Student: The target is a peptidase C39 domain-containing protein from Cyanophyceae.

Target sequence: MELAGAGGRWKTIDERKDAAVIQQVSDISCGAACGEMLLLDRGVIISQVLLASLTGIPSDVASLARALNNVDSEKSRSWAGGELIIPGATPTQLIQVLNTTGSWTAVLWEAGAKIGHFVIVDGLDDENNVKIRDPQGEGTKYKMELGEFLKHWNRQGVYLRKS

Starting minibinder: MDYKNMTLKELRKLLKKNLKKLLKLKMGSKAFKEMINETSLVIFEIEYKLKNGATPKQKKLAYQAFYKFLKRLKKAYGNGDEETFKKYLN

Modelled complex:
């Protein structure tokens, strides 16, 4: 079964193809493509093809973080995969904390989906729209209104730990 | 080293050679990370050539090499469903 584990059924703003976005090589390899982008953003060149072999397809956040830690050449960095929980924090505050780590992944879901879709979050713009690189299709950039993002985000992601 | 001057056939042979080296290395070791980086560069050059002038036969052979490579690496180091790698054959 070909699941829509890549590409959203959520409202986007100004979606456009962008050569800097790494396209996923299959419909369910969005996690591996995001892993390649996370490492490339930090100057480490690792193919999603190799990441897919190490993390699995479809990936989960723990498996992707583990794969990143096994291939990242920078010894001082450590990747985390899971749910970010800060007692008393609003979802916006959680996103702000994650944004301080640089680019990170979010897992977005639509109702009835069997797997989530991994995207890269590049922070918020001046209107608090979430900036996204999406590996689905041709590889695109777009924004999501914060409410739309929060509707689909299950609070799981892969991000760089602060030391 | 000079992957740009290698043919797709030479790159596929190098991919296979690098797989054999990877399978002997401890995952996460310095040597493993260095070999993963070298292999990533080989894969990127193969992908570049596939998008720029490769014949259908060359594409088929390259995707078959990728499938075999990924299946063996996943069996050795990864978890998961062998069915997921069949997508590289599309």

Tutor: The structures and binding effects we discuss are plausible, but all are computed rather than measured.

Student: Would Gly28→Ser + Lys87→His hurt the binder's grip?

Tutor: Yes, predicted binding is far weaker. The binder's loop residue Gly28 only grazes target Asn70, and Lys87 in helix 4 has no steady partner. The candidate has no reliable placement, which those sparse contacts don't explain.

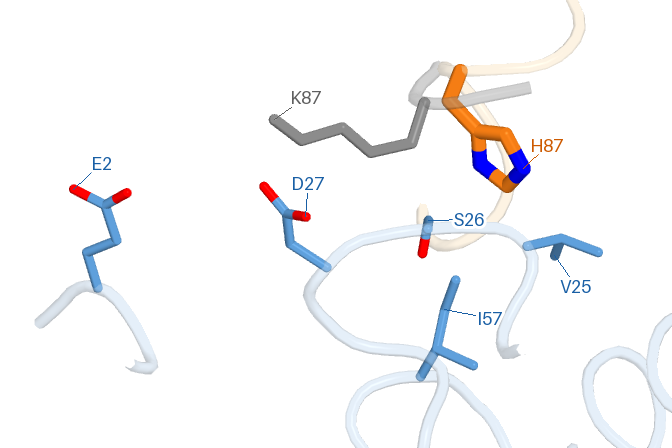
Lys87→His, with the old side chain gray, the new one orange, and target residues including Val25 and Ile57 blue. Only one of the repeated predictions is pictured each time, with dashes for its possible hydrogen bonds; the description keeps to bonds found in a majority of the models.

Student: What happens to affinity with Ser40→Lys?

Tutor: Predicted affinity falls sharply. Ser40, in the binder's helix 2, nestles against target Ile46 and Ser47 and hydrogen-bonds to the latter's backbone. With lysine, no convincing complex forms, probably because a long, charged chain cannot fit that close approach.

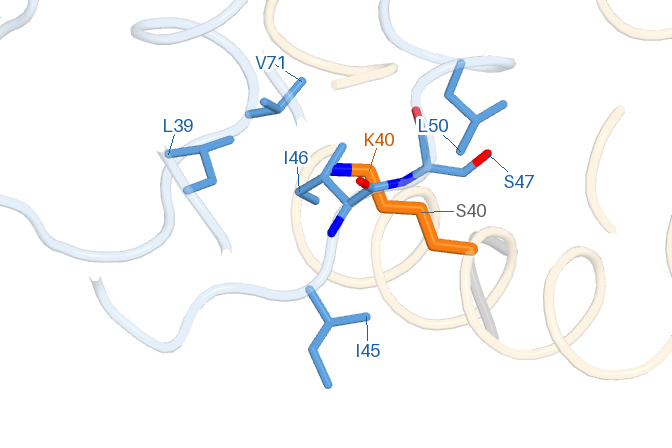
Ser40→Lys overlaid on the earlier pose, near target Ile46 and Ser47.

Student: How's binding affected by Lys33→Arg + Ile36→Leu?

Tutor: Negatively, in the prediction. In helix 2, Lys33 lies against target Asn70, Val71 and Asp72, bonding to Asp72's backbone, while Ile36 meets target Ile46, Leu50 and Val71. Both substitutions are conservative, yet the placement becomes uncertain, and either could be responsible.

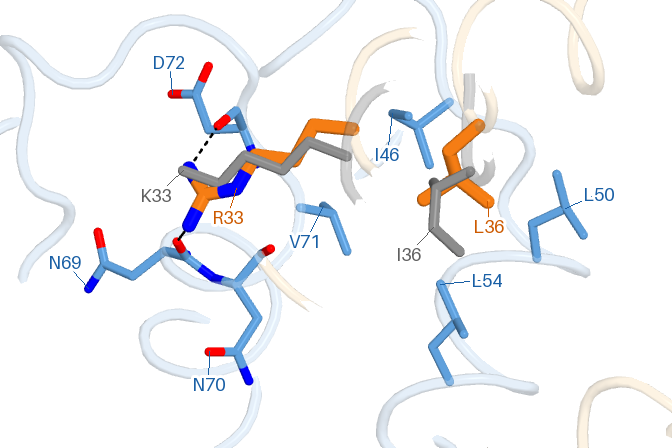
Lys33→Arg + Ile36→Leu near target Leu50, Val71 and Asp72.

Student: Does Lys74→Gly outperform the incumbent, still our starting design?

Tutor: Yes, by a large predicted margin, so it takes over. Lys74 in helix 3 rests on target Ser53, which glycine hardly reaches. However, binder Asn79 now hydrogen-bonds to the backbones of target Ser53 and Leu54 and touches Gly56. Removing the side chain plausibly lets the neighbouring binder loop settle closer.

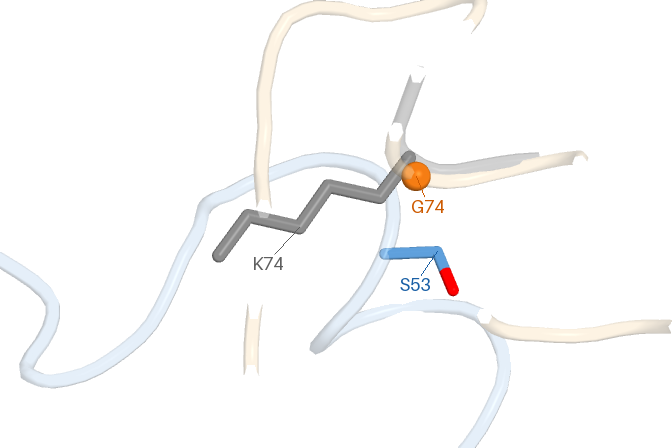
Lys74→Gly beside target Ser53.

Student: Does Ile36→Ala + Phe69→Trp disrupt association?

Tutor: No, modelled association improves, and both carry forward. Alanine only skims target Ile46, Leu50 and Val71, and tryptophan in helix 3 loses phenylalanine's contact with target Leu50, while binder Leu41 gains target Ile45. Less bulk at 36 may help helix 2 settle, but neither substitution is isolated.

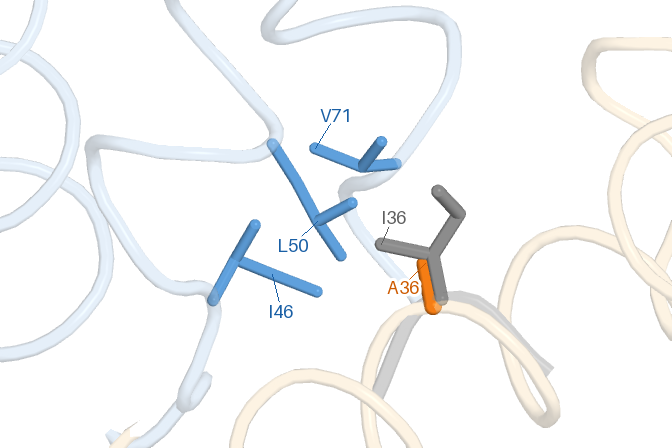
Ile36→Ala facing target Ile46, Leu50 and Val71.

Student: Does Asn37→His improve binding, or is it a liability?

Tutor: Neither; it's predicted to be about neutral, so the incumbent stays. This helix 2 position keeps its hydrogen bond to target Ile45's backbone. The ring adds packing against Ile45, but binder Leu41 loses its own, perhaps an even trade.

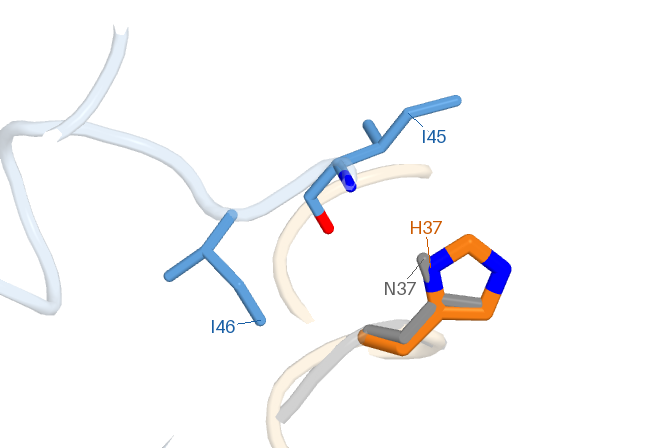
Asn37→His beside target Ile45 and Ile46.

Student: Would Met27→Asp + Phe32→Gln + Glu38→Phe + Phe44→Glu hurt the grip?

Tutor: Yes, expected binding weakens greatly, with no dependable pose. In the incumbent, loop residue Met27 touches target Asn70, while Phe32 and Glu38 in helix 2 make little or no contact. Phe44 covers target Glu36, Ile45 and Ser47, so glutamate there might sacrifice packing and repel Glu36, though the other substitutions could also matter.

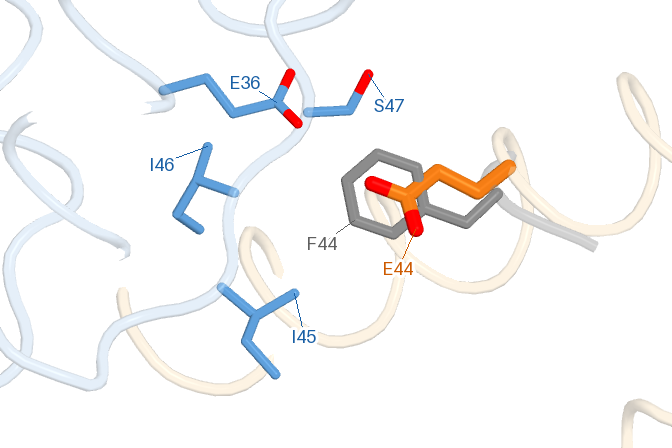
Phe44→Glu overlaid on the earlier pose, near target Glu36 and Ile45.

Student: What happens to affinity with Leu73→Tyr?

Tutor: Computed affinity falls. Leu73 in helix 3 sits against target Ser53, whereas tyrosine finds no lasting contact. The larger, stiffer ring probably suits this space poorly.

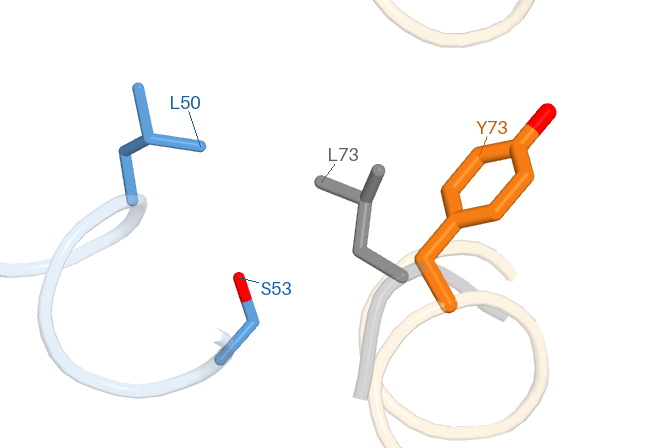
Leu73→Tyr near target Leu50 and Ser53.

Student: How's binding affected by Lys33→Met?

Tutor: Negatively, as modelled. Methionine still lies along target Asn70, Val71 and Asp72 and even reaches Lys75, but the hydrogen bond to Asp72's backbone disappears, as does binder Leu41's contact with target Ile45. Extra packing apparently cannot replace lysine's polar tip.

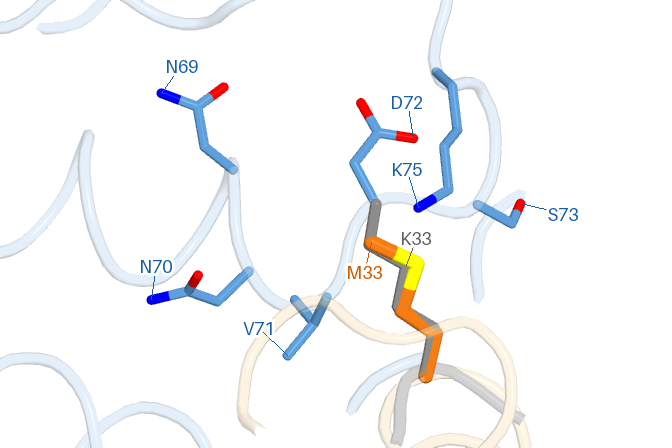
Lys33→Met near target Asn70, Asp72 and Lys75.

Student: Does Ile43→Phe + Asn79→Tyr outperform the incumbent?

Tutor: No, it's predicted to underperform. Position 43 in helix 2 still meets target Ser47 and Val49. Tyr79 rests along target Leu54, Thr55 and Gly56 but lacks asparagine's backbone hydrogen bonds, a possible cost. In helix 4, Thr84 loses target Ile57, and Tyr88 trades target Val25 for Pro58.

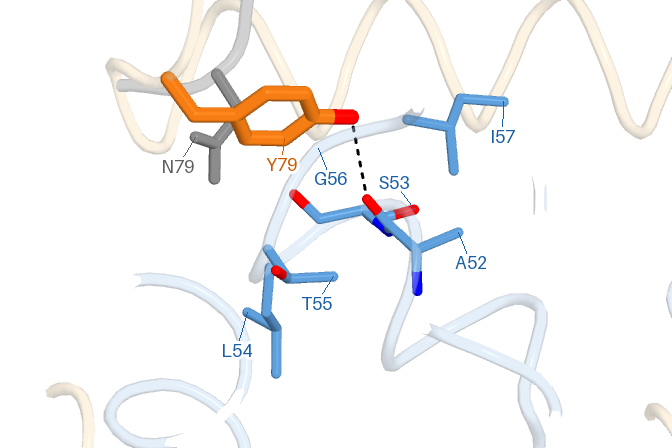
Asn79→Tyr near target Ser53, Leu54 and Gly56.

Student: Does Trp69→Phe + Leu70→Met + Asn79→Gly disrupt association?

Tutor: No, predicted association is stronger, making this the incumbent. Restored Phe69 regains target Leu50, Met70 in helix 3 keeps leucine's contact with target Val49, and Gly79 gives up asparagine's hydrogen bonds. Binder Ala36 and Leu73 now engage target Leu50 and Leu54, respectively. Better nonpolar packing may outweigh the lost bonds, though the credit belongs to the set.

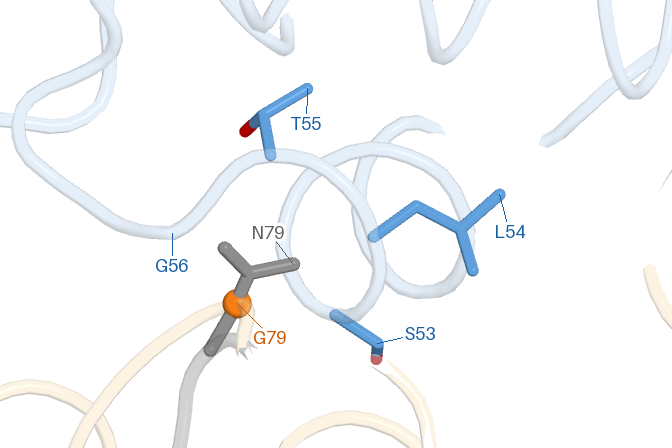
Asn79→Gly beside target Ser53 through Gly56.

Student: Does Gly28→Leu + Lys33→His + Ile43→Asn improve binding, or is it a liability?

Tutor: It's a major predicted liability, leaving no trustworthy placement. Leucine adds bulk near target Asn70, histidine may not reach target Asp72's backbone, and asparagine puts a polar group where isoleucine meets target Val49. Their effects can't be separated.

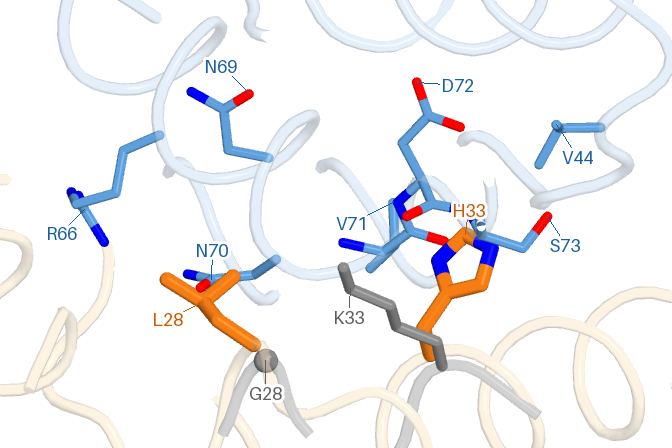
Lys33→His + Gly28→Leu overlaid on the earlier pose, near target Asn70 and Asp72.

Student: Would Ser40→Gln + Phe69→Val + Gly79→His + Thr84→Glu hurt the grip?

Tutor: Yes, modelled binding is much weaker. Gln40 keeps the bond to target Ser47, Val69 meets target Val49 instead of Leu50, His79 bonds to target Leu54's backbone, and Glu84 loses target Ile57. The binder shifts, gaining contacts with target Val25 but pulling Met27 and Lys33 off target Asn70. Crowding at 40 may contribute.

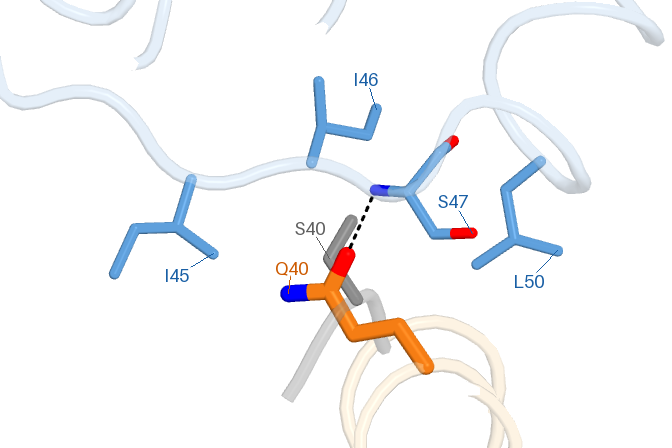
Ser40→Gln near target Ile46 and Ser47.

Student: What happens to affinity with Ala36→Ile + Ser40→Lys + Leu61→Ile + Met70→Leu?

Tutor: Expected affinity drops steeply, and no clear pose emerges. Positions 36 and 70, facing target Leu50 and Val49, revert to their starting residues, and Leu61 in helix 3 has no stable contact. Lys40 is the likeliest cause, since it is so damaging alone.

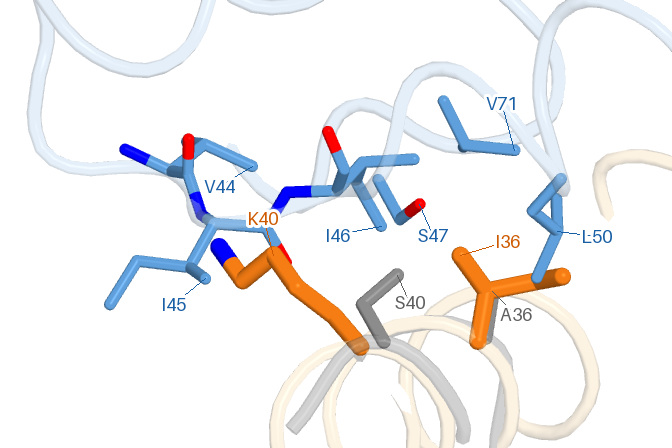
Ser40→Lys + Ala36→Ile overlaid on the earlier pose, near target Ile46, Ser47 and Leu50.

Student: How's binding affected by Ile43→Lys + Met70→Val + Gly74→Gln?

Tutor: It's predicted to suffer. Lys43 keeps target Val49 but loses Ser47, Val70 stays on Val49, and Gln74 finds no partner. Binder Ala36, Thr39 and Phe69 leave target Leu50, while binder Leu22 and Leu73 take it up. Charge at 43 or renewed bulk at 74 may force a poorer fit.

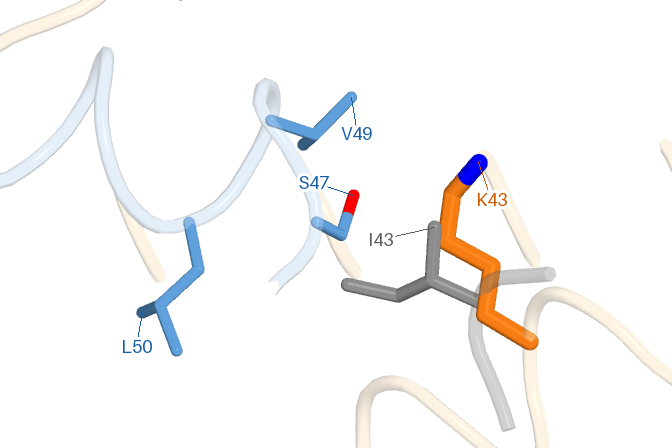
Ile43→Lys near target Ser47, Val49 and Leu50.

Student: Does Asn37→Met + Tyr77→Trp + Phe85→Leu outperform the incumbent?

Tutor: No, it underperforms in the prediction. Met37 loses the hydrogen bond to target Ile45, and Leu85 in helix 4 loses phenylalanine's contacts with target Ser53 and Ile57. Trp77 in helix 3 retains target Leu54, so those losses seem the likelier explanation.

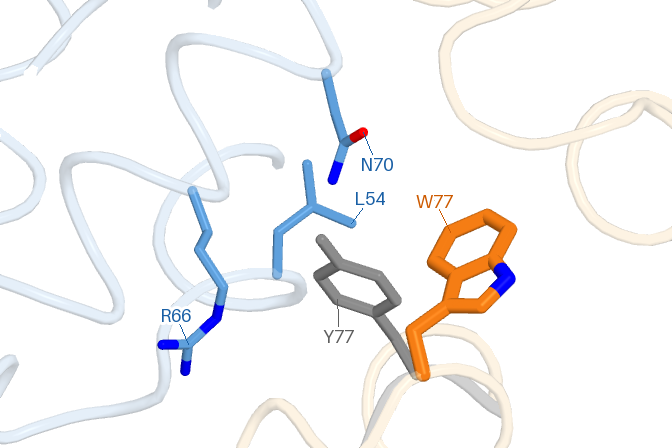
Tyr77→Trp near target Leu54, Arg66 and Asn70.

Student: Does Ala36→Ile + Asn37→His + Phe44→Lys disrupt association?

Tutor: Yes, computed association weakens. Ile36 adds target Val71, while His37 touches target Ile45 without the hydrogen bond. Lys44 forms a salt bridge with target Glu36 but loses Ser47. A charge pair may not repay the loss of aromatic packing, though the accompanying substitutions cloud that reading.

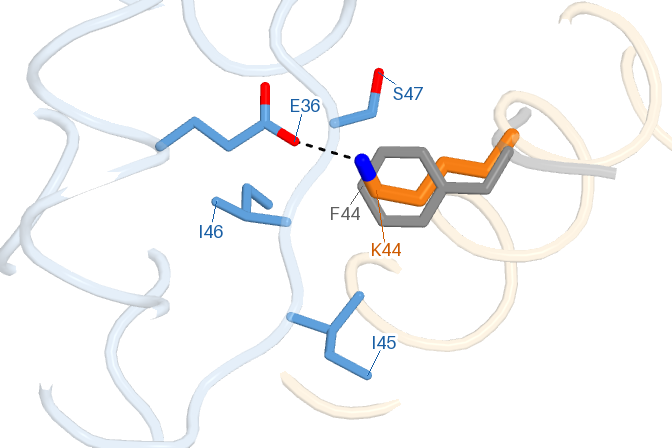
Phe44→Lys near target Glu36, Ile45 and Ser47.

Student: Does Asn37→His + Glu47→Leu + Thr84→Ser + Leu89→Phe improve binding, or is it a liability?

Tutor: It improves predicted binding and becomes the incumbent. His37 both bonds to and rests against target Ile45, and Leu47 in helix 2, like glutamate, only brushes target Val49. Ser84 adds a hydrogen bond to target Ile57's backbone, and Phe89 in the tail reaches target Val25, which leucine doesn't. Binder Met70 and Phe85 also gain target Ala52 and Gly56, respectively. Since His37 alone is neutral in an earlier design, the gains around helix 4 may matter more.

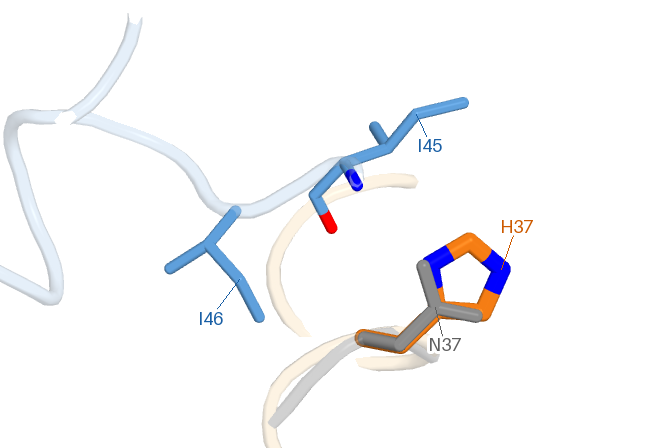
Asn37→His next to target Ile45 and Ile46.

Student: Which candidate ranks best overall?

Tutor: That last one, predicted to bind far better than the start. It carries Ile36→Ala + Asn37→His + Glu47→Leu + Leu70→Met + Lys74→Gly + Asn79→Gly + Thr84→Ser + Leu89→Phe.

Its sequence: MDYKNMTLKELRKLLKKNLKKLLKLKMGSKAFKEMAHETSLVIFEILYKLKNGATPKQKKLAYQAFYKFMKRLGKAYGGGDEESFKKYFN

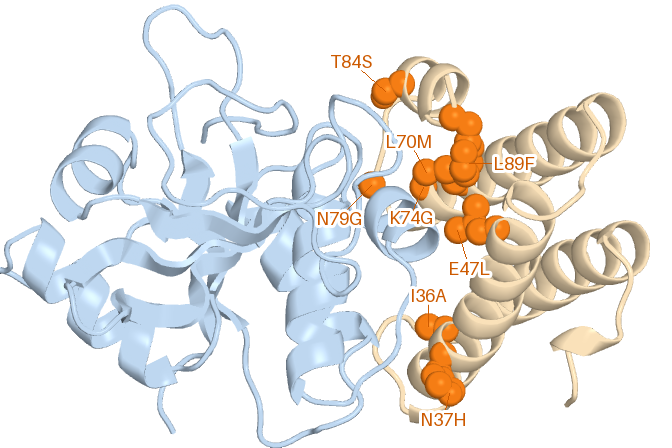
The final complex, with the target pale blue, the binder pale orange and side chains differing from the start as orange spheres.

Student: So what does this target want from a binder?

Tutor: The predictions favor close nonpolar packing along the target helix bearing Val49, Leu50 and Leu54, supplied by binder Ala36, Thr39, Ile43, Phe69, Met70, Leu73 and Tyr77. Around it, they favor hydrogen bonds to the backbone of target loops: from binder Lys33 to Asp72, His37 or Asn37 to Ile45, Ser40 to Ser47, Gly79 to Gly56, and Ser84 to Ile57. Aromatic rings cover the flanks, with Phe44 on target Ile45, Phe85 and Tyr88 on target Ile57, and Phe89 on target Val25.

Single substitutions give the clearest guidance: glycine at binder position 74, a small serine at 40, lysine rather than methionine at 33, and leucine rather than tyrosine at 73. Combined substitutions argue more tentatively against polar or charged residues at 43 and 44, bulky rings at 79 and a smaller side chain at 85. Where the binder approaches closely, the predictions tend to favor leaving room over adding a longer side chain.